# Mutating a minibinder against SFH5

The target is the CRAL-TRIO domain of phosphatidylinositol transfer protein SFH5 from Cryptococcus neoformans var. neoformans serotype D.

Target sequence: DFEGLGYVTKIKKNDGGDEIVTWNVYGAVKDLKSTFGDLDRFLRWRVNLMEEAIAHLHLATTSTPIPDFNAGIDPHRMAQVHLYEGVSFLRMDPHVKAASKATIELMAANYPELLSRKFFVGVPLIMSWMFQAVRMFVSAETAKKFVVISYKENLANELGELEGVPKEYGGKGLSLG

Starting binder: NDDAFYFLIDLIFDDVYDDNFDDDFDFLYDSVFDDDGNFDFDGFFDLIFSPEFRRILRRRFRR

Predicted complex (target, then binder):
């Protein structure tokens, strides 16, 4: 039901640190109703993906001291990659709308400020107009948070790491899954 | 299999849940898709250059 839709990987940055990356593979959805129709089941899967990422983040930082979260500093965040290869944007299915709304609400309420950057790969050209409009209305600092990549082979360069990024995305790593 | 709305919403609703979320989400969806769920090109461009979109963005990205 959710096979191939999500992955958590660790990449080793050039400076020796680790970065945890979550991947959402929207093109792997085979049937919208089977994936999104049972909303509670989908949300449990999506939470489990995020909790897996958090567990990896914890393991990646165990050998070094980290600040207490109640000190107001959160030096440990993860990257999120959204893969749209094979996705059409011309119609919105009600099950997808419901899943999107519920997912965003749950993530915003329970996992705020956990993400360092979002990468949007394979985005249709028309959606780049929205991104440009966003850049007009938000600060340059905020806009750096959102990276839009037309060609999947450029992702490794934007992530700044080659070893943990699959070859199909410009890296030297193994394929996802 | 139309997940373009994820892209729009992920960009806008990243950080903070607030009382405006349901209304903002529905407004964005209704602007981009017509009653049959088809992508509305005129609605999309009207939205992204609208004062309403600007206000939503300013509310979401208060940094």
């Amino acid at each position: 039901d959710f096979e191939g839709l999500g992955y958590v990987t660790k990449i080793k940055k050039n400076d020796g640190g680790d970065e945890i990356v979550t991947w959402n593979v929207y093109g792997a959805v085979k049937d919208l109703k089977s994936t999104f129709g049972d909303l509670d089941r989908f949300l449990r899967w999506r939470v489990n993906l995020m909790e897996e990422a958090i567990a990896h983040l914890h393991l990646a930082t165990t050998s070094t001291p980290i600040p207490d979260f109640n000190a107001g500093i959160d030096p440990h965040r993860m990257a999120q990659v959204h893969l749209y290869e094979g996705v059409s944007f011309l119609r919105m299915d009600p099950h997808v709308k419901a899943a999107s709304k519920a997912t965003i609400e749950l993530m915003a309420a329970n996992y705020p400020e956990l993400l360092s950057r979002k990468f949007f790969v394979g985005v249709p050209l028309i959606m780049s107009w929205m991104f440009q409009a966003v850049r007009m209305f938000v600060s340059a600092e905020t806009a750096k948070k959102f990276v839009v990549i037309s060609y999947k082979e450029n992702l490794a360069n934007e992530l700044g790491e080659l070893e943990g990024v699959p070859k199909e995305y410009g890296g030297k790593g193994l394929s996802l899954g | 299999n139309d997940d373009a709305f994820y892209f729009l919403i992920d960009l806008i609703f990243d950080d903070v849940y607030d009382d405006n979320f349901d209304d903002d989400f529905d407004f964005l969806y209704d602007s981009v898709f017509d009653d049959d769920g088809n992508f509305d090109f005129d609605g999309f461009f009207d939205l992204i250059f609208s004062p309403e979109f600007r206000r939503i963005l300013r509310r979401r990205f208060r940094r």

Nothing here is measured; every structure and outcome is a computed prediction.

## D14W/Y17F/F21R/N38E

Q: Should D14W/Y17F/F21R/N38E be avoided in the binder?

A: Yes, predicted binding drops, so the starting binder remains the parent. In the parent, D14 forms salt bridges with target K118 and K145, Y17 and F21 lie against the target helix around E105, and N38 hydrogen-bonds to target R91. Removing the salt bridges and bringing arginine near target K101 could both hurt, but the mutant cannot be placed reliably enough to tell.

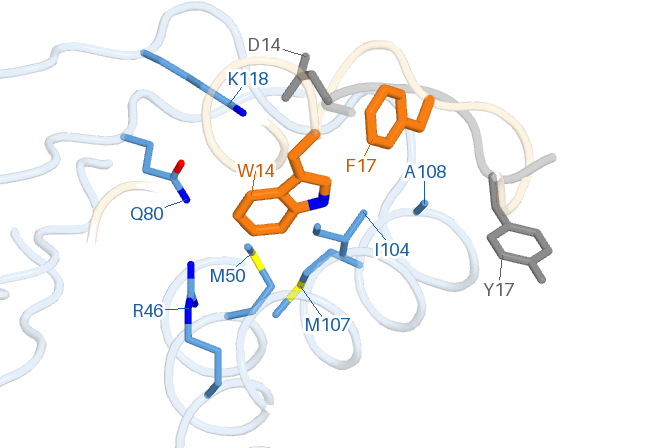
D14W and Y17F near target I104, A108 and K118, with old side chains gray, new ones orange and target residues blue. Each close-up shows one of several predicted models, with close polar atoms joined by dashes; the text goes by what most predictions agree on, which may be fewer bonds.

## Y6Q/F7V/Y29W/F33L

Q: How does Y6Q/F7V/Y29W/F33L affect recognition of the target?

A: Predicted recognition suffers, and the parent stays. F7, in the binder's first helix, fills a largely hydrophobic site. The smaller valine no longer reaches target F120, V123 or V148, while binder Q6 gives up target V96 and S100. Poorer filling may outweigh the new contact between binder W29 and target D93.

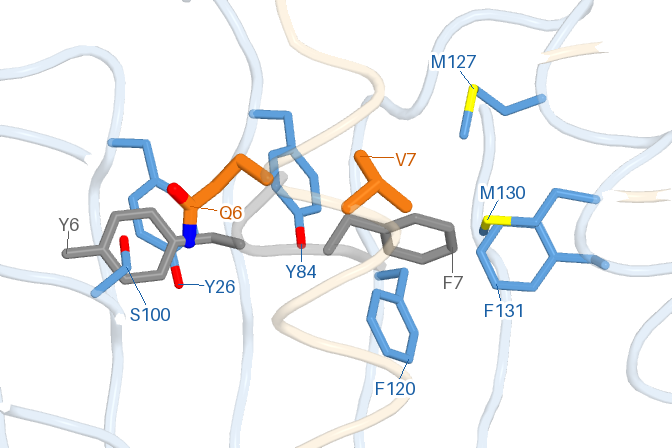
F7V and Y6Q with target Y26, Y84, F120 and M127.

## N1G/Y6L/D10H/F61L

Q: Does the N1G/Y6L/D10H/F61L mutant enhance binding?

A: Yes, it enhances predicted binding and becomes the parent. Binder D10 hydrogen-bonds to target H82, whereas H10 bonds to target Y26 and Y84 and rests against both tyrosines and H82. A polar ring plausibly suits this aromatic site. Binder L6 shifts to target Y84, G1 loses a backbone bond to target S88, and L61 retains target V138 and F146. No single mutation can take the credit.

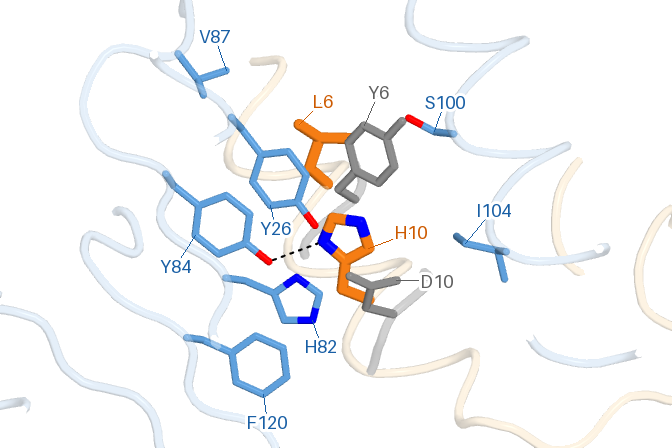
D10H and Y6L with target Y26, H82 and Y84.

## D2G/D3A/I9V/Y17I

Q: Should I worry about what D2G/D3A/I9V/Y17I does to binding?

A: No, predicted binding is about the same, and the parent is kept. Binder G2 and A3 form backbone hydrogen bonds with the target loop around S88, replacing the aspartates' contacts with target M92 and P124. Binder V9 still meets target I104, and I17 still meets target A108. Gains and losses may cancel.

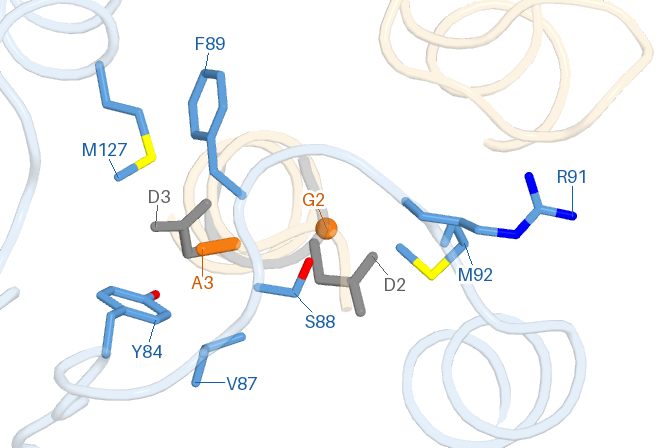
D3A and D2G beside target V87, S88, R91 and M92.

## H10D/Y17D

Q: Is H10D/Y17D a combination to avoid?

A: On balance yes: predicted binding dips slightly, so the parent stands. Binder D10 hydrogen-bonds to target Y26, H82 and Y84, but lacks histidine's packing against Y84. Binder D17 loses target A108, and the unchanged D14 loses its salt bridges. Polar bonds may not fully replace the surface that the rings cover.

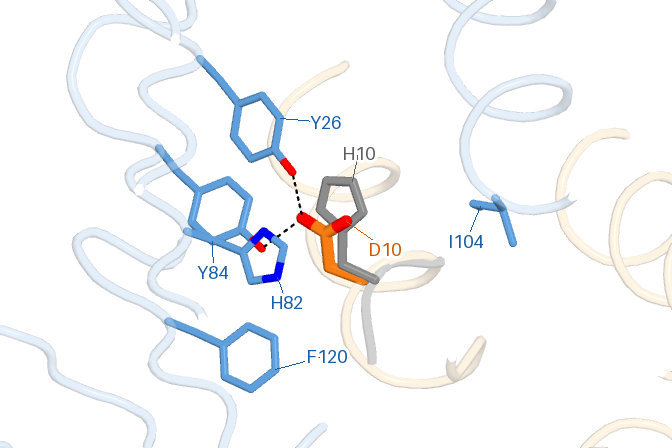
H10D among target Y26, H82, Y84 and F120.

## D2L/L6W/F45I/F53Y

Q: Could you explain the effect of D2L/L6W/F45I/F53Y on recognition?

A: Recognition is predicted to suffer, and the mutant is dropped. Binder W6 reaches much more of the target than leucine, including Y26, F36 and S100. However, binder I45 loses target W129, Y53 only grazes target V134, and H10 no longer lies against target Y84. The added bulk may disturb its neighbours while the later helices lose grip.

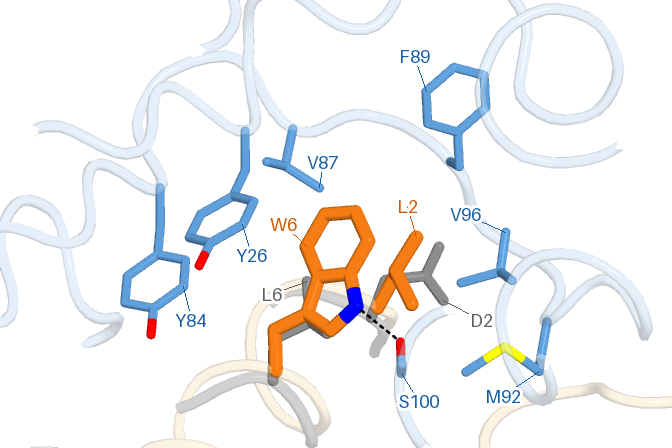
L6W and D2L with target Y26, F89, V96 and S100.

## D2G/D3A/A4I/D14E

Q: Does D2G/D3A/A4I/D14E strengthen binding?

A: Yes, predicted binding improves slightly, making this the parent. Binder G2 and A3 again bond to the target loop's backbone. Binder I4 keeps alanine's contact with target M127 and extends to target F89, a natural hydrophobic partner. Binder E14 gives up the salt bridges to target K118 and K145. Since D2G/D3A also appears in a neutral mutant, the extra packing at position 4 is a plausible contributor, though it is not isolated.

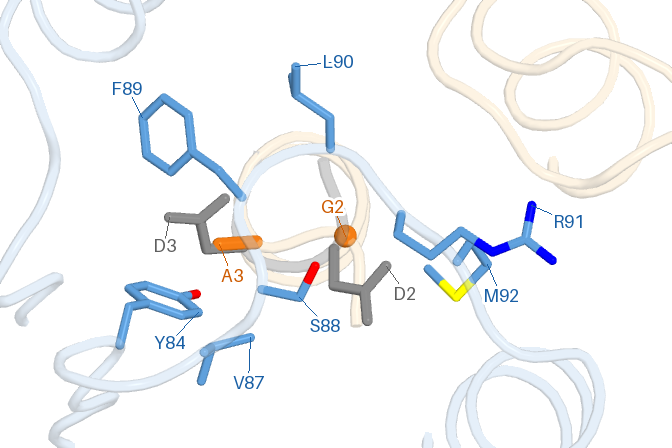
D2G and D3A along target V87, S88, F89 and R91.

## I4L/F21N/Y29W/F41W

Q: Is I4L/F21N/Y29W/F41W any cause for concern?

A: Yes, binding is predicted to worsen greatly, and the parent is retained. F21, in the binder's second helix, covers target K101, I104 and E105; the small, polar asparagine reaches only E105. Binder L4 trades target F89 for M130, and G2 loses its backbone bonds. The new tryptophans keep their predecessors' partners, so suspicion falls mainly on positions 4 and 21.

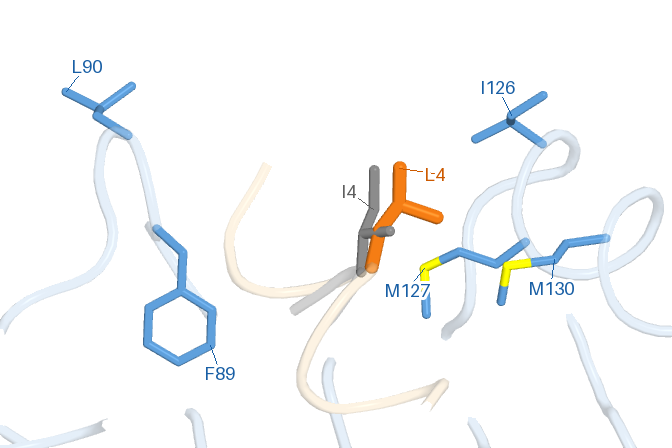
I4L with target F89, M127 and M130.

## I4V/H10Q/V16N/I48L

Q: What does I4V/H10Q/V16N/I48L do to recognition?

A: Predicted recognition looks essentially the same, so the parent stays. Binder V4, branched like isoleucine, holds on to target F89 and M127. Binder Q10 preserves the hydrogen bonds to target Y26 and Y84, suggesting that a neutral amide can stand in for histidine. Position 16 remains peripheral, and binder L48 adds target A133 without evident benefit.

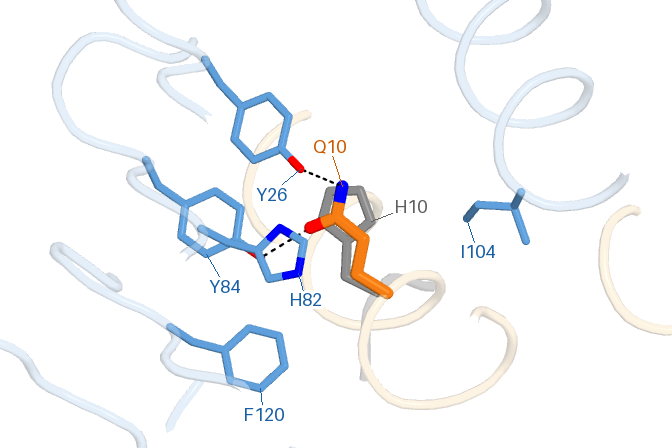
H10Q with target Y26, H82 and Y84.

## G1N/G2T/H10D/E14D

Q: Should G1N/G2T/H10D/E14D be avoided?

A: Yes, predicted binding falls sharply, and the parent is unchanged. Binder T2 bonds to the backbone of target F89 instead of S88 and R91, while A3 loses its bond to target S88 and I4 leaves target F89. Threonine may not allow the backbone shape that glycine adopts. Binder D10 again lacks packing against target Y84, and restoring the D14 salt bridges does not rescue the mutant.

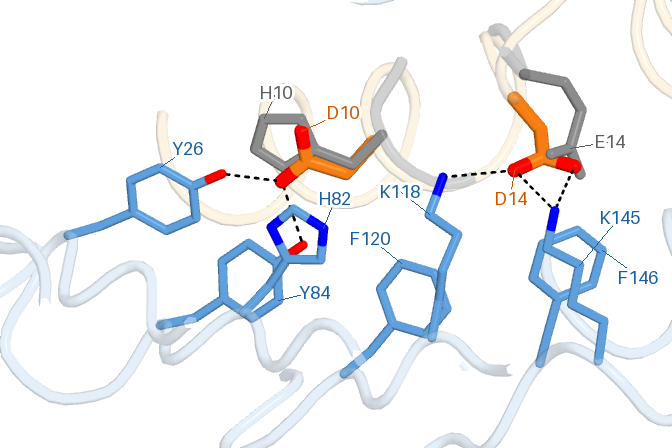
H10D and E14D with target H82, Y84, K118 and K145.

## I48L/E52R

Q: Does the I48L/E52R mutant enhance binding?

A: No, predicted binding is essentially unaltered, and neither mutation is kept. In the binder's third helix, L48 retains isoleucine's contact with target M130 and adds W129, a conservative hydrophobic exchange. Binder position 52 has no lasting target contact with either charge, which probably explains why the reversal is tolerated.

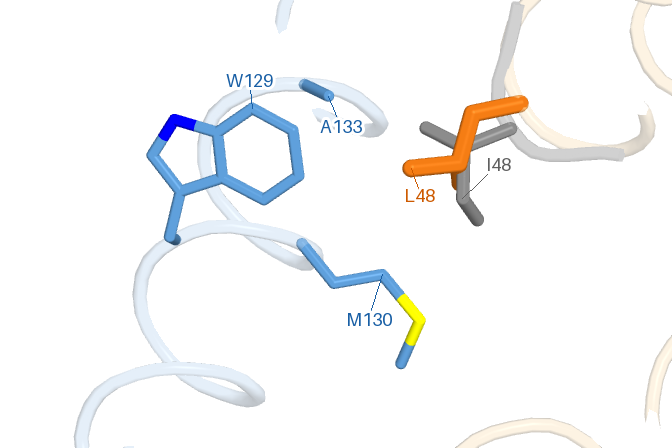
I48L beside target W129, M130 and A133.

## H10D/E14D/V16D/F21D

Q: Should I worry about binding with H10D/E14D/V16D/F21D?

A: Yes, binding is predicted to be far weaker, so the parent stands. Binder D21 loses phenylalanine's broad contact with the target helix and only brushes target I104 and A108. Binder D16 bonds to the backbone of target E113 but sits near its negative side chain. Lost packing at binder positions 10 and 21, together with this repulsion, likely outweighs the recovered D14 salt bridges.

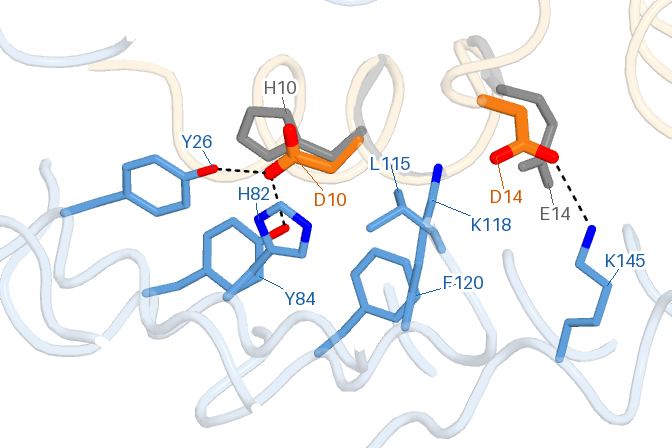
H10D and E14D near target Y26, H82, K118 and K145.

## V16H/R54P

Q: Could you help me understand how V16H/R54P affects recognition?

A: Modelled recognition hardly changes, and the parent is kept. Binder H16, like valine, only skims target A108 and E113. Binder P54 keeps arginine's contact with target F137. Proline often disrupts helices, but may be tolerated here because it lies near the start of the binder's fourth helix.

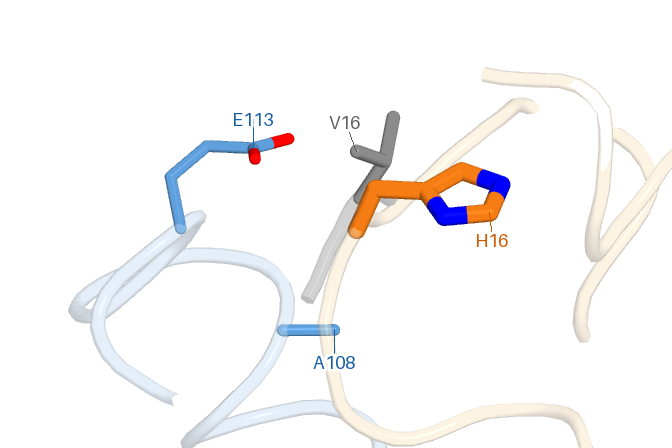
V16H beside target A108 and E113.

## L8V/H10I/F25D/G37Q

Q: Is L8V/H10I/F25D/G37Q a combination to avoid?

A: Yes, predicted binding drops steeply, and the mutant is discarded. In the parent, L8 meets target M130, H10 bonds to target Y26 and Y84, F25 lies along target K97 and K101, and G37 pairs with the backbone of target M92. Isoleucine cannot make side-chain hydrogen bonds, and aspartate offers little nonpolar surface. Without a trustworthy model of the mutant complex, the cause remains uncertain.

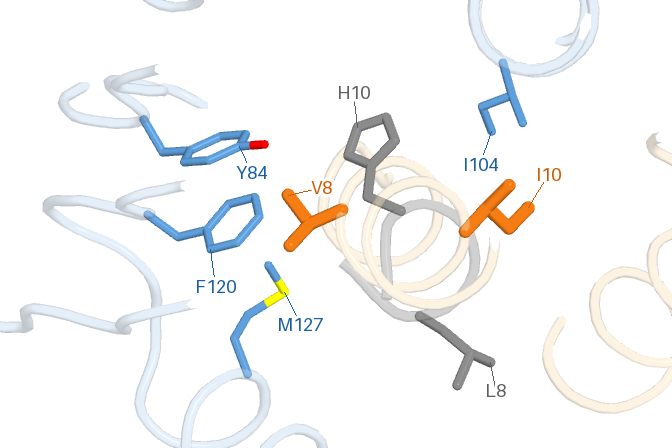
H10I and L8V near target Y84, F120 and M127, with the old binder laid onto the new pose.

## Y17I/R60N

Q: Does Y17I/R60N strengthen binding?

A: Yes, predicted binding rises slightly, and this becomes the parent. Binder I17, in a loop, keeps tyrosine's contacts with target E105 and A108 but drops A109. Position 60 has no stable target partner before or after, and binder F41 settles against target I126. These small shifts do not clearly explain the gain, and Y17I also occurs in an earlier neutral mutant.

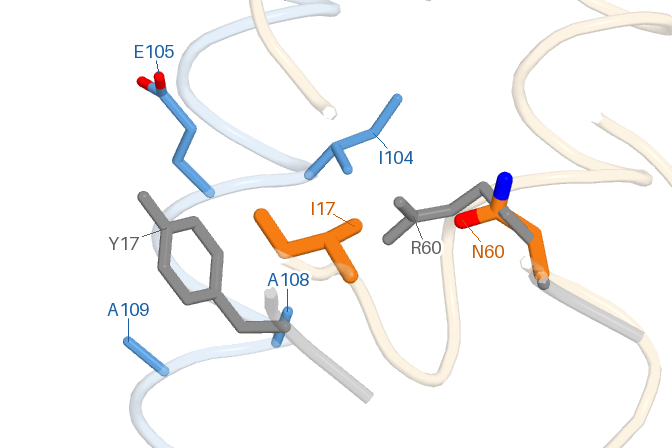
Y17I and R60N, shown with target I104, E105, A108 and A109.

## G1L/A3F/I4F/H10D

Q: Is G1L/A3F/I4F/H10D any cause for concern?

A: Yes, binding is expected to be much weaker, and the parent stays. Binder L1 and F3 reach more target residues than glycine and alanine do, but F4 loses target I126. Further along the helix, binder F7 loses target V148 and L11 loses target F131. The bulkier N-terminus may unseat this helix, although H10D could share the blame.

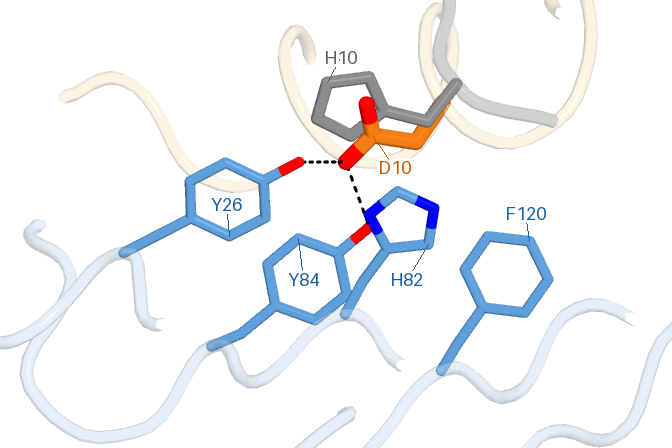
H10D with target Y26, H82, Y84 and F120.

## The resulting design

The best design carries N1G/D2G/D3A/A4I/Y6L/D10H/D14E/Y17I/R60N/F61L and is predicted to bind far better than the starting binder, with a confidently modelled interface.

Final sequence: GGAIFLFLIHLIFEDVIDDNFDDDFDFLYDSVFDDDGNFDFDGFFDLIFSPEFRRILRRNLRR

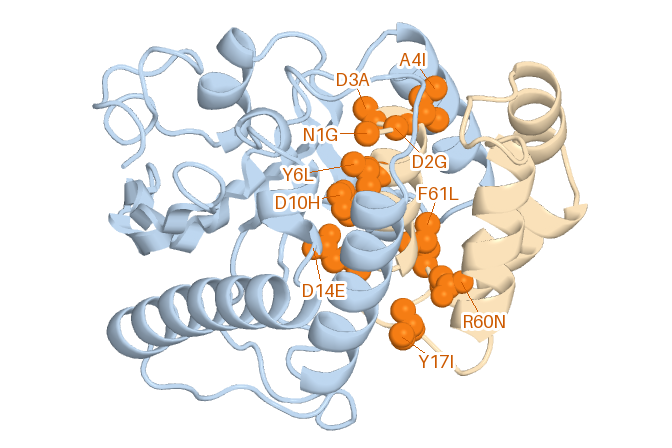
The whole final complex, with the target pale blue, the binder pale orange and side chains that differ from the start as orange spheres.

## What this target wants from a binder

Because the mutations come in groups, preferences at single positions are inferences. The predictions favor a closely fitting, largely hydrophobic first helix. Binder F7 and L11 fill the site around target F120 and F131, while isoleucine or valine at position 4 spans target F89 and M127. Position 10 appears to suit histidine or glutamine, which can hydrogen-bond among target Y26, H82 and Y84. Small residues at binder positions 1 to 3 seem to help the backbone pair with target S88 and R91.

Around this core, the favored designs keep binder F21 and F25 against the target helix bearing K101, isoleucine or tyrosine at position 17 near target A108, and hydrophobic residues at 44, 48, 53, 57 and 61 along target I126 to F146. Binder positions 16, 52 and 54 tolerate some variation.

The predictions argue against a bulky N-terminus, a smaller side chain at 7, aspartate at 10, and polar or charged replacements for F21. Salt bridges from position 14 appear dispensable, and new contacts seem to offer little when the first helix loses its fit.